# Editing a minibinder against a foamy virus integrase domain

A binder for this site has to cover exposed hydrophobic side chains on the target's helices while accommodating the polar and charged groups around them. The target was the integrase catalytic domain of the feline foamy virus Pro-Pol polyprotein, and the binder was an 86-residue minibinder. All structures and binding effects here were computed, and however plausible, none was measured.

Target sequence: HPTKPFDKFYMDYIGPLPPSEGYVHVLVVVDAATGFTWLYPTKAQTSKATIKVLNHLTGLAIPKVLHSDQGSAFTSEEFAQWAKERNIQLEFSTPYHPQSSGKVERKNSEIKKLLTKLLVGRPLKWYNLISSVQLALNNTHVVSTKYTPHQLMFGID

Starting binder: HRLSREERRRRERREELKQELKARVKIIEKEYDDALEAVKRALEEARADGEDEDAEALLEFYDFLERQKREVIRKANEAIDRRFPN

Co-folded model of the target and the binder:
Amino acid sequence: HPTKPFDKFYMDYIGPLPPSEGYVHVLVVVDAATGFTWLYPTKAQTSKATIKVLNHLTGLAIPKVLHSDQGSAFTSEEFAQWAKERNIQLEFSTPYHPQSSGKVERKNSEIKKLLTKLLVGRPLKWYNLISSVQLALNNTHVVSTKYTPHQLMFGID
Amino acid sequence: HRLSREERRRRERREELKQELKARVKIIEKEYDDALEAVKRALEEARADGEDEDAEALLEFYDFLERQKREVIRKANEAIDRRFPN
Repeated sequence: HPTKPFDKFYMDYIGPLPPSEGYVHVLVVVDAATGFTWLYPTKAQTSKATIKVLNHLTGLAIPKVLHSDQGSAFTSEEFAQWAKERNIQLEFSTPYHPQSSGKVERKNSEIKKLLTKLLVGRPLKWYNLISSVQLALNNTHVVSTKYTPHQLMFGID
Repeated sequence: HRLSREERRRRERREELKQELKARVKIIEKEYDDALEAVKRALEEARADGEDEDAEALLEFYDFLERQKREVIRKANEAIDRRFPN
């Protein structure tokens, strides 16, 4: 179990969403220790699109572990090679094994429900709202920790 | 001066840190202002297009962000004042 920021990120896709500026998916990346969330719109759920986004994120911080489901974007040889070149361990959830990461998976589910609720409209231009949603999520208190993900990640207090 | 050289340096670094933290609060405030502007533009567009459900959701989100901004800024300033009471 990670005990520090940047040890382990969880990632998952939300979508397809109504097209906005050609984007139809959102890659959700969550720091396991703090709950801090990055939201990246993508045009496809492919390893290539995922790598493009993660190259931007890993310019900020390189995790030791990336955890995901067994979706084809995350299980390809191209993605595995990308991670190997960066010394990132890929970790995959197994079907019917929710208790091993239950707190983080429940948080991811709550985030996905919130994003779906906020991003439902047509012709809502959700692409331009992603940064606002990310800011709101990272400054919302998590019931189990008494602190916001932003407070846990950056320690202002 | 009554203060030793080392005490004066310590005071100066403490004041510098306080000002750096206040500057971070202003950056957070600007992040919220930019986020609120983005939501406001989307709200105005939804109203102009007659998308009543979208407009209602965006207004609720705008109000939420504005309340969150006030609380985040207030708590950050209080934490700074507690840490640096002068």

Every residue numbered above 100 belongs to the target, and all others to the binder. Each round was compared with the baseline, the best design up to that point.

## Round 1: A38P

A38P, in helix 1, increased predicted affinity and became the baseline. Proline, like alanine, only grazed the target's N128, L129 and S132, while A42 and E45 lost their packing against L129 and K125. Proline can bend a helix, but the contacts did not explain the gain.

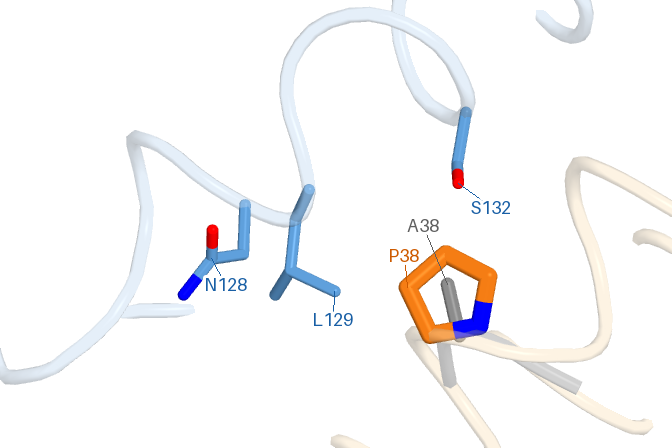
A38P beside N128, L129 and S132, with the old side chain in gray, the new one in orange and target residues in blue. Dashes in these pictures mark polar contacts in a single prediction; only those that persist from model to model count as bonds in the text.

## Round 2: E60D, A76L, A79L

With E60D, A76L and A79L in helix 2, predicted affinity decreased. The shorter aspartate lost the salt bridge that E60 had made with K117. L76 packed against L152, L79 found no stable partner, and the binder shifted on the target. Either the lost charge pair or the added bulk could have been responsible.

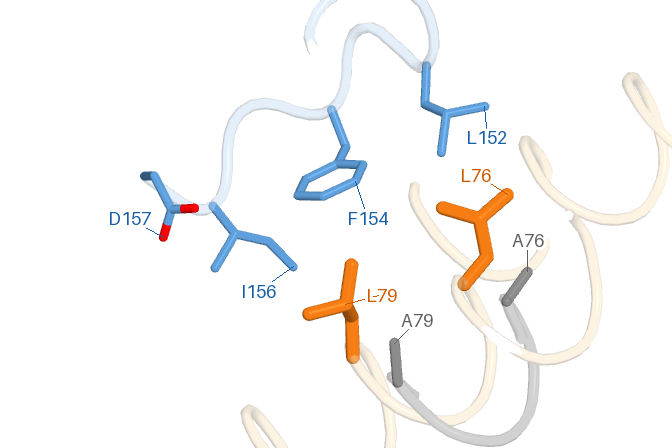
A76L and A79L with the target's L152, F154, I156 and D157.

## Round 3: E51Q, F64M, L65I

Combining E51Q in the loop with F64M and L65I in helix 2 decreased predicted affinity. Q51 still lay against R122, though without a complementary charge, and position 64 remained marginal. L65 had packed against A136, whereas the β-branched isoleucine only brushed it, and V72 lost N139. Looser packing along helix 2 may have contributed.

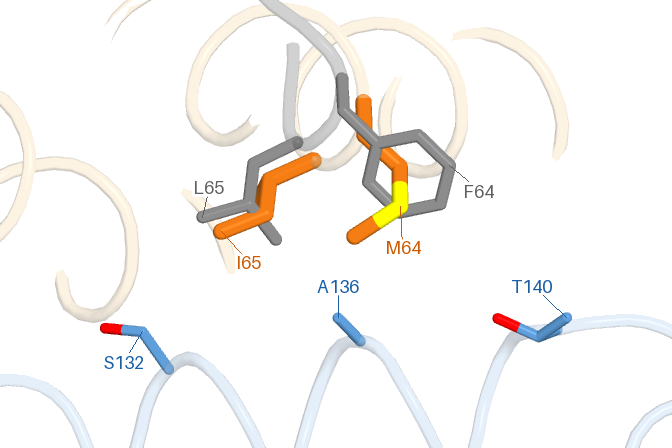
L65I and F64M with the target's S132, A136 and T140.

## Round 4: Y32F, D54A, F64L

Predicted affinity increased with Y32F in helix 1 and D54A and F64L in helix 2, and all three were carried forward. F32 kept the ring's packing against L135 and N139 but gave up the hydrogen bond to N139. A54 largely withdrew from R122, L64 stayed peripheral, A57 gained contact with K117, and V72 lost N139. The hydroxyl seemed dispensable, though no single edit could be credited.

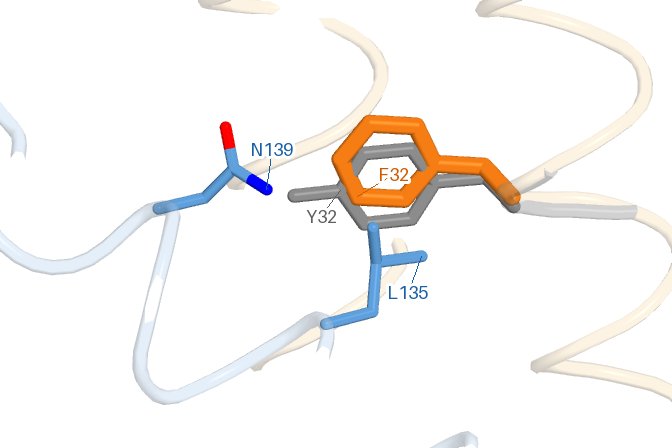
Y32F with the target's L135 and N139.

## Round 5: L21F, P38D, D49E, A76T

L21F, P38D and D49E in helix 1, together with A76T in helix 2, increased predicted affinity and formed the new baseline. Where leucine had made no lasting contact, F21 reached I156. E49 preserved the salt bridge to R122, while D38 and T76 stayed at the fringe. Packing also appeared between A46 and R122, E51 and G121, and A57 and L118. Wider coverage at both ends of the site was a plausible cause.

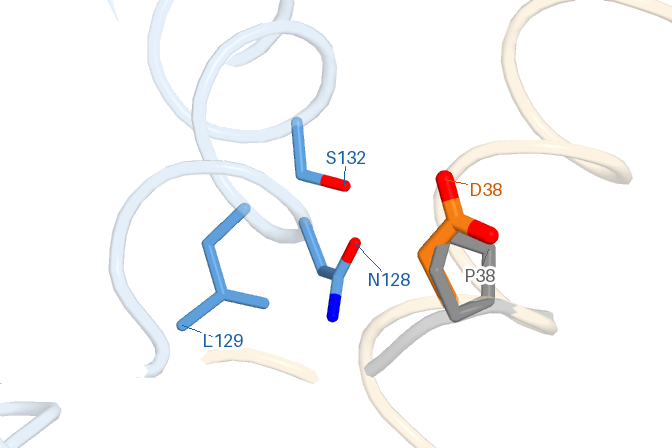
P38D with the target's N128, L129 and S132.

## Round 6: A35E

A35E, in helix 1, left predicted affinity essentially unchanged and was not kept. Alanine had rested against S132 with a backbone hydrogen bond. Glutamate hydrogen-bonded to S131 and S132 and packed against both and L135. The cost of stripping water from a carboxylate may have cancelled these gains.

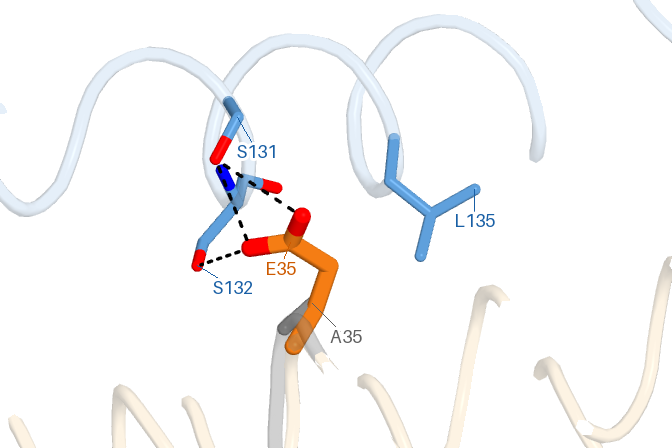
A35E with the target's S131, S132 and L135.

## Round 7: I28Q, F61I, A79Y

A large decrease in predicted affinity followed I28Q in helix 1 with F61I and A79Y in helix 2. F61 had spanned L114, L118, S132, V133 and A136, but isoleucine reached only the two leucines. Q28 lost isoleucine's packing against H150, Y79 met M153 instead of I156, and the pose moved. Poorer filling of the central hydrophobic patch was a likely contributor.

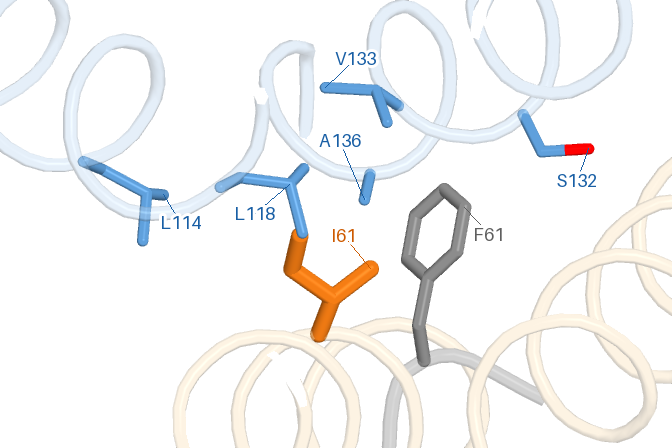
F61I with the target's L114, L118, S132, V133 and A136.

## Round 8: F32Y, A54I, E71K

F32Y in helix 1, with A54I and E71K in helix 2, sharply decreased predicted affinity. Y32 regained the hydrogen bond to N139, K71 met V143, and the bulkier I54 pressed against G121 and R122. Although E45 paired with K125, R122 lost A46 and E49, and F21 left I156. Isoleucine may have crowded the target's loop.

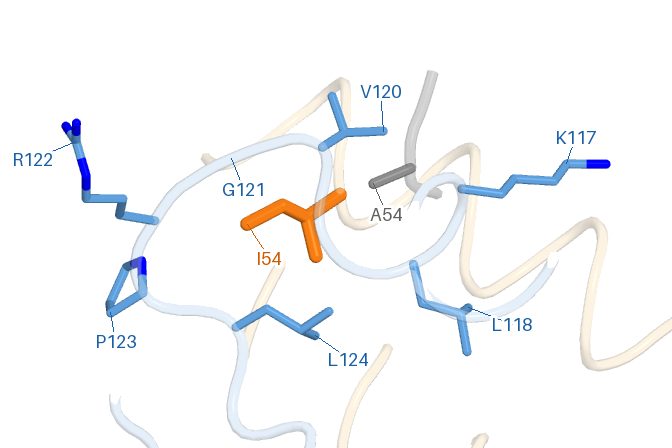
A54I with the target's K117, L118 and V120 through L124.

## Round 9: F32L, D38G, E60V, Q68N

Predicted affinity decreased steeply with F32L and D38G in helix 1 and E60V and Q68N in helix 2. No reliable pose emerged, so only the old contacts offered clues. The edits removed the ring on L135 and the charge facing K117, and shortened Q68, which had hydrogen-bonded to T140 and the backbone of A136 and N139. Glycine may also have weakened helix 1.

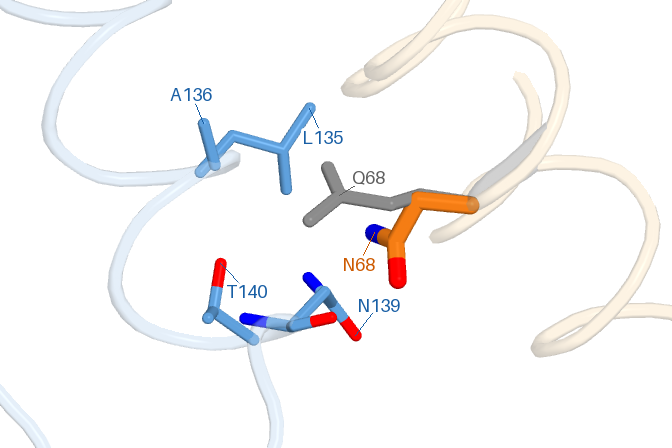
Q68N, overlaid on the baseline pose, with the target's L135, A136, N139 and T140.

## Round 10: F61Y, Q68K, K75E

Three helix 2 edits, F61Y, Q68K and K75E, decreased predicted affinity. Y61 formed hydrogen bonds to S132 and the V133 backbone but lost packing against V133 and A136. K68 kept bonds to N139 and T140 while losing A136, and E75 bonded to Q151. A35 lost its backbone bond to S132. The new polar contacts apparently did not repay what was lost.

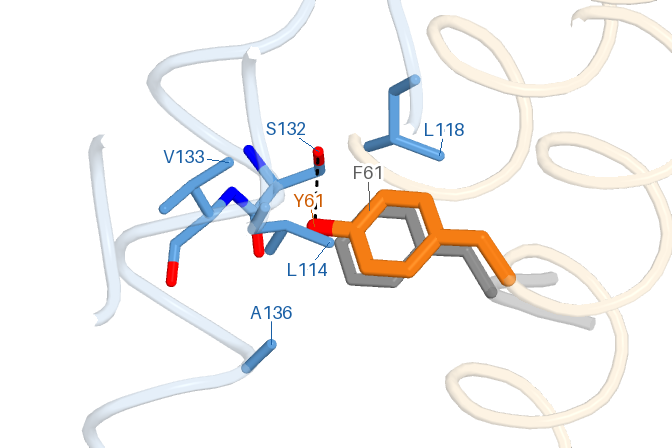
F61Y with the target's L114, L118, S132, V133 and A136.

## Round 11: F61M

On its own, F61M decreased predicted affinity. Methionine held L118, S132 and V133 but missed L114 and A136, and the binder's A46 and E51 lost contacts with the target's loop. This isolated edit suggested that hydrophobicity was not enough, and that the patch suited a broad, rigid ring.

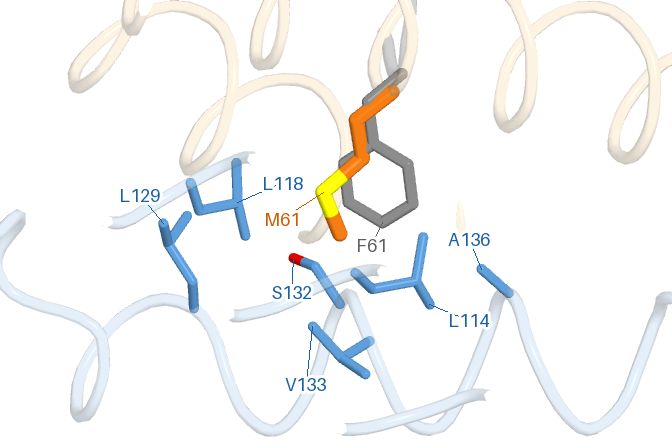
F61M with the target's L114, L118, L129, S132, V133 and A136.

## Round 12: I28L, A35M, A57D

I28L and A35M in helix 1, plus A57D in helix 2, greatly decreased predicted affinity. The complex could not be modelled with confidence. Previously, I28 had packed against H150, A35 against S132, and A57 against K117 and L118. A carboxylate beside L118 may have been costly. Size alone at position 35 was a weaker explanation, since glutamate had fitted.

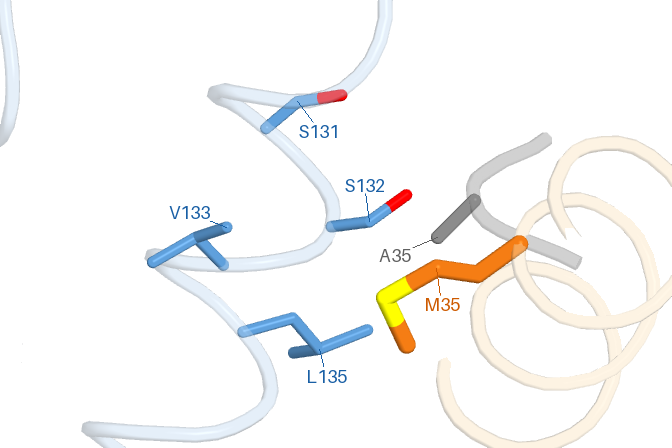
A35M with the target's S131, S132, V133 and L135.

## Round 13: E49Y, L65F, E71L, V72Y

Predicted affinity decreased heavily when E49Y in helix 1 joined L65F, E71L and V72Y in helix 2. No dependable pose was found. Tyrosine could not replace E49's salt bridge with R122, and rings may have overfilled the spaces where L65 met A136 and V72 met N139. E71 had only skimmed H141.

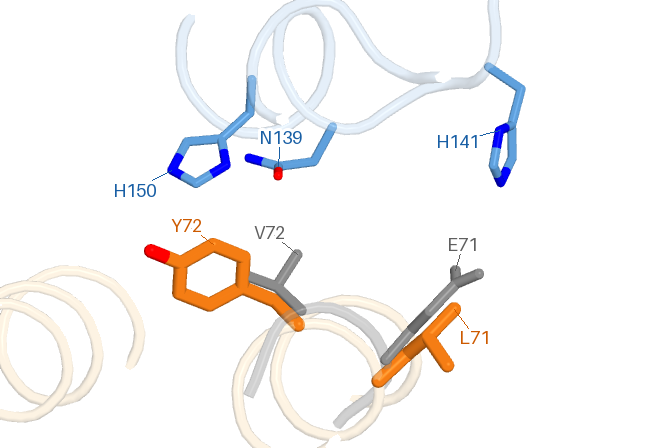
V72Y and E71L, overlaid on the baseline pose, with the target's N139, H141 and H150.

## Round 14: F32Y, L58V, R82E

F32Y in helix 1, with L58V and R82E in helix 2, produced a large decrease in predicted affinity. Y32 traded packing against N139 for a hydrogen bond. The shorter V58 no longer reached L118, and reversing the charge at position 82 broke the salt bridge to D157. R122 also lost E45, A46 and E49, so both ends of the interface appeared to loosen.

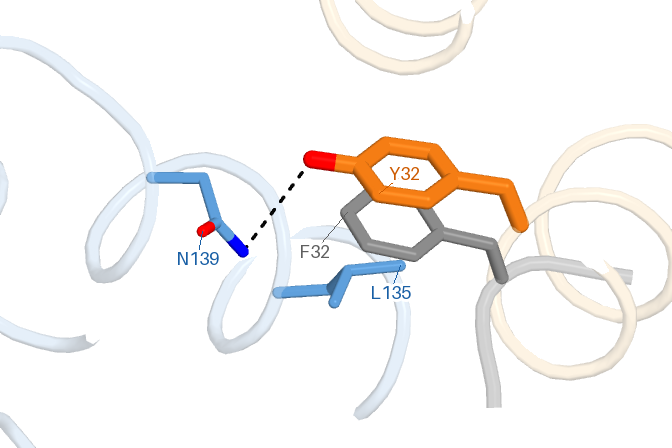
F32Y with the target's L135 and N139.

## Round 15: F32Y, R41K, R82E

When F32Y and R82E were instead combined with R41K in helix 1, predicted affinity decreased, though less severely. Y32 again bonded to N139, E82 again lost D157, and neither residue at position 41 engaged the target. The comparison suggested that the shared pair was unfavorable and that L58V had deepened the previous loss.

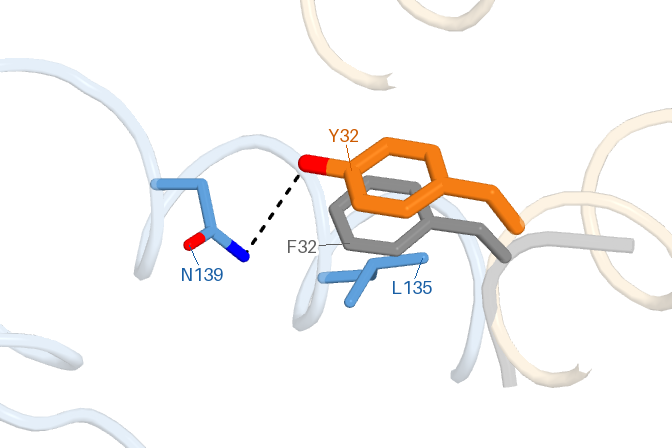
F32Y shown against the target's L135 and N139.

## Round 16: K75E

Predicted affinity held about steady with K75E in helix 2, and the baseline stood. Lysine had lightly touched H141 and Q151. Glutamate hydrogen-bonded to Q151, and R83 gained packing against I156, to no evident benefit. This pointed to F61Y, Q68K or both as the source of the loss in round 10.

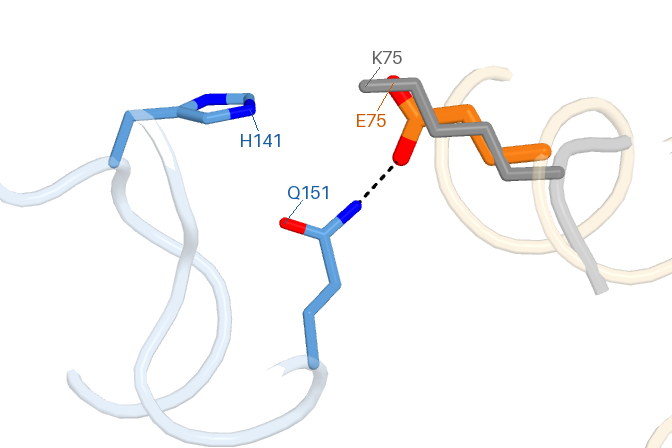
K75E with the target's H141 and Q151.

## Round 17: F21L, A35M, L58Y, E60Y

F21L and A35M in helix 1, with L58Y and E60Y in helix 2, decreased predicted affinity drastically. There was no trustworthy pose to inspect. The edits removed the ring that had reached I156 and the carboxylate paired with K117, and enlarged the residues facing S132 and L118. Their separate effects remained unresolved.

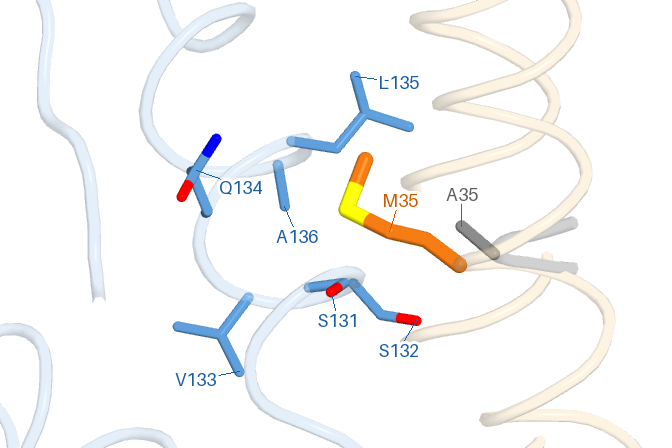
A35M, overlaid on the baseline pose, with the target's S131 through A136.

## The best design

The round 5 design was the best overall, carrying L21F, Y32F, A38D, D49E, D54A, F64L and A76T. Its predicted affinity was far higher than that of the start, and its interface was modelled with confidence.

Final binder: HRLSREERRRRERREELKQEFKARVKIIEKEFDDALEDVKRALEEARAEGEDEAAEALLEFYDLLERQKREVIRKTNEAIDRRFPN

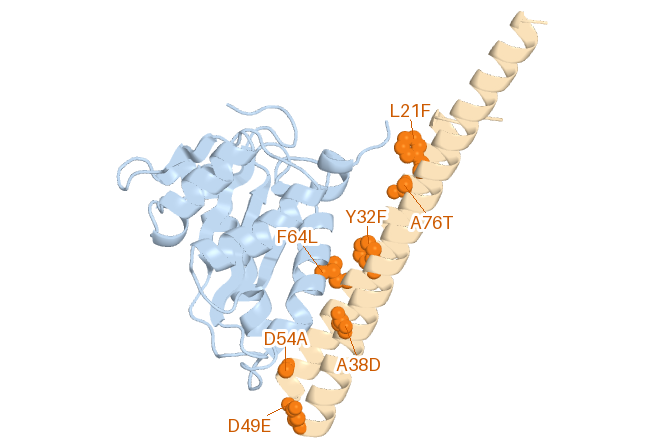
The final complex, with the target in pale blue, the binder in pale orange and side chains that differ from the start as orange spheres.

## What this target wants

Most clearly, the predictions favored phenylalanine at binder position 61, spanning the target's L114, L118, S132, V133 and A136. The other preferences came from grouped edits and were less certain. They included F21 on I156, I28 on H150, F32 on L135, L58 on L118 and L65 on A136, with Q68 hydrogen-bonding around N139 and T140. At the rim, they favored complementary charges: E60 for K117, E45 and E49 for R122, and R82 for D157.

The predictions argued against replacing F61, breaking those salt bridges, adding bulk at positions 54, 72 or 79, or placing a charge at 57. Extra hydrogen bonds from positions 35 and 75 brought no predicted gain.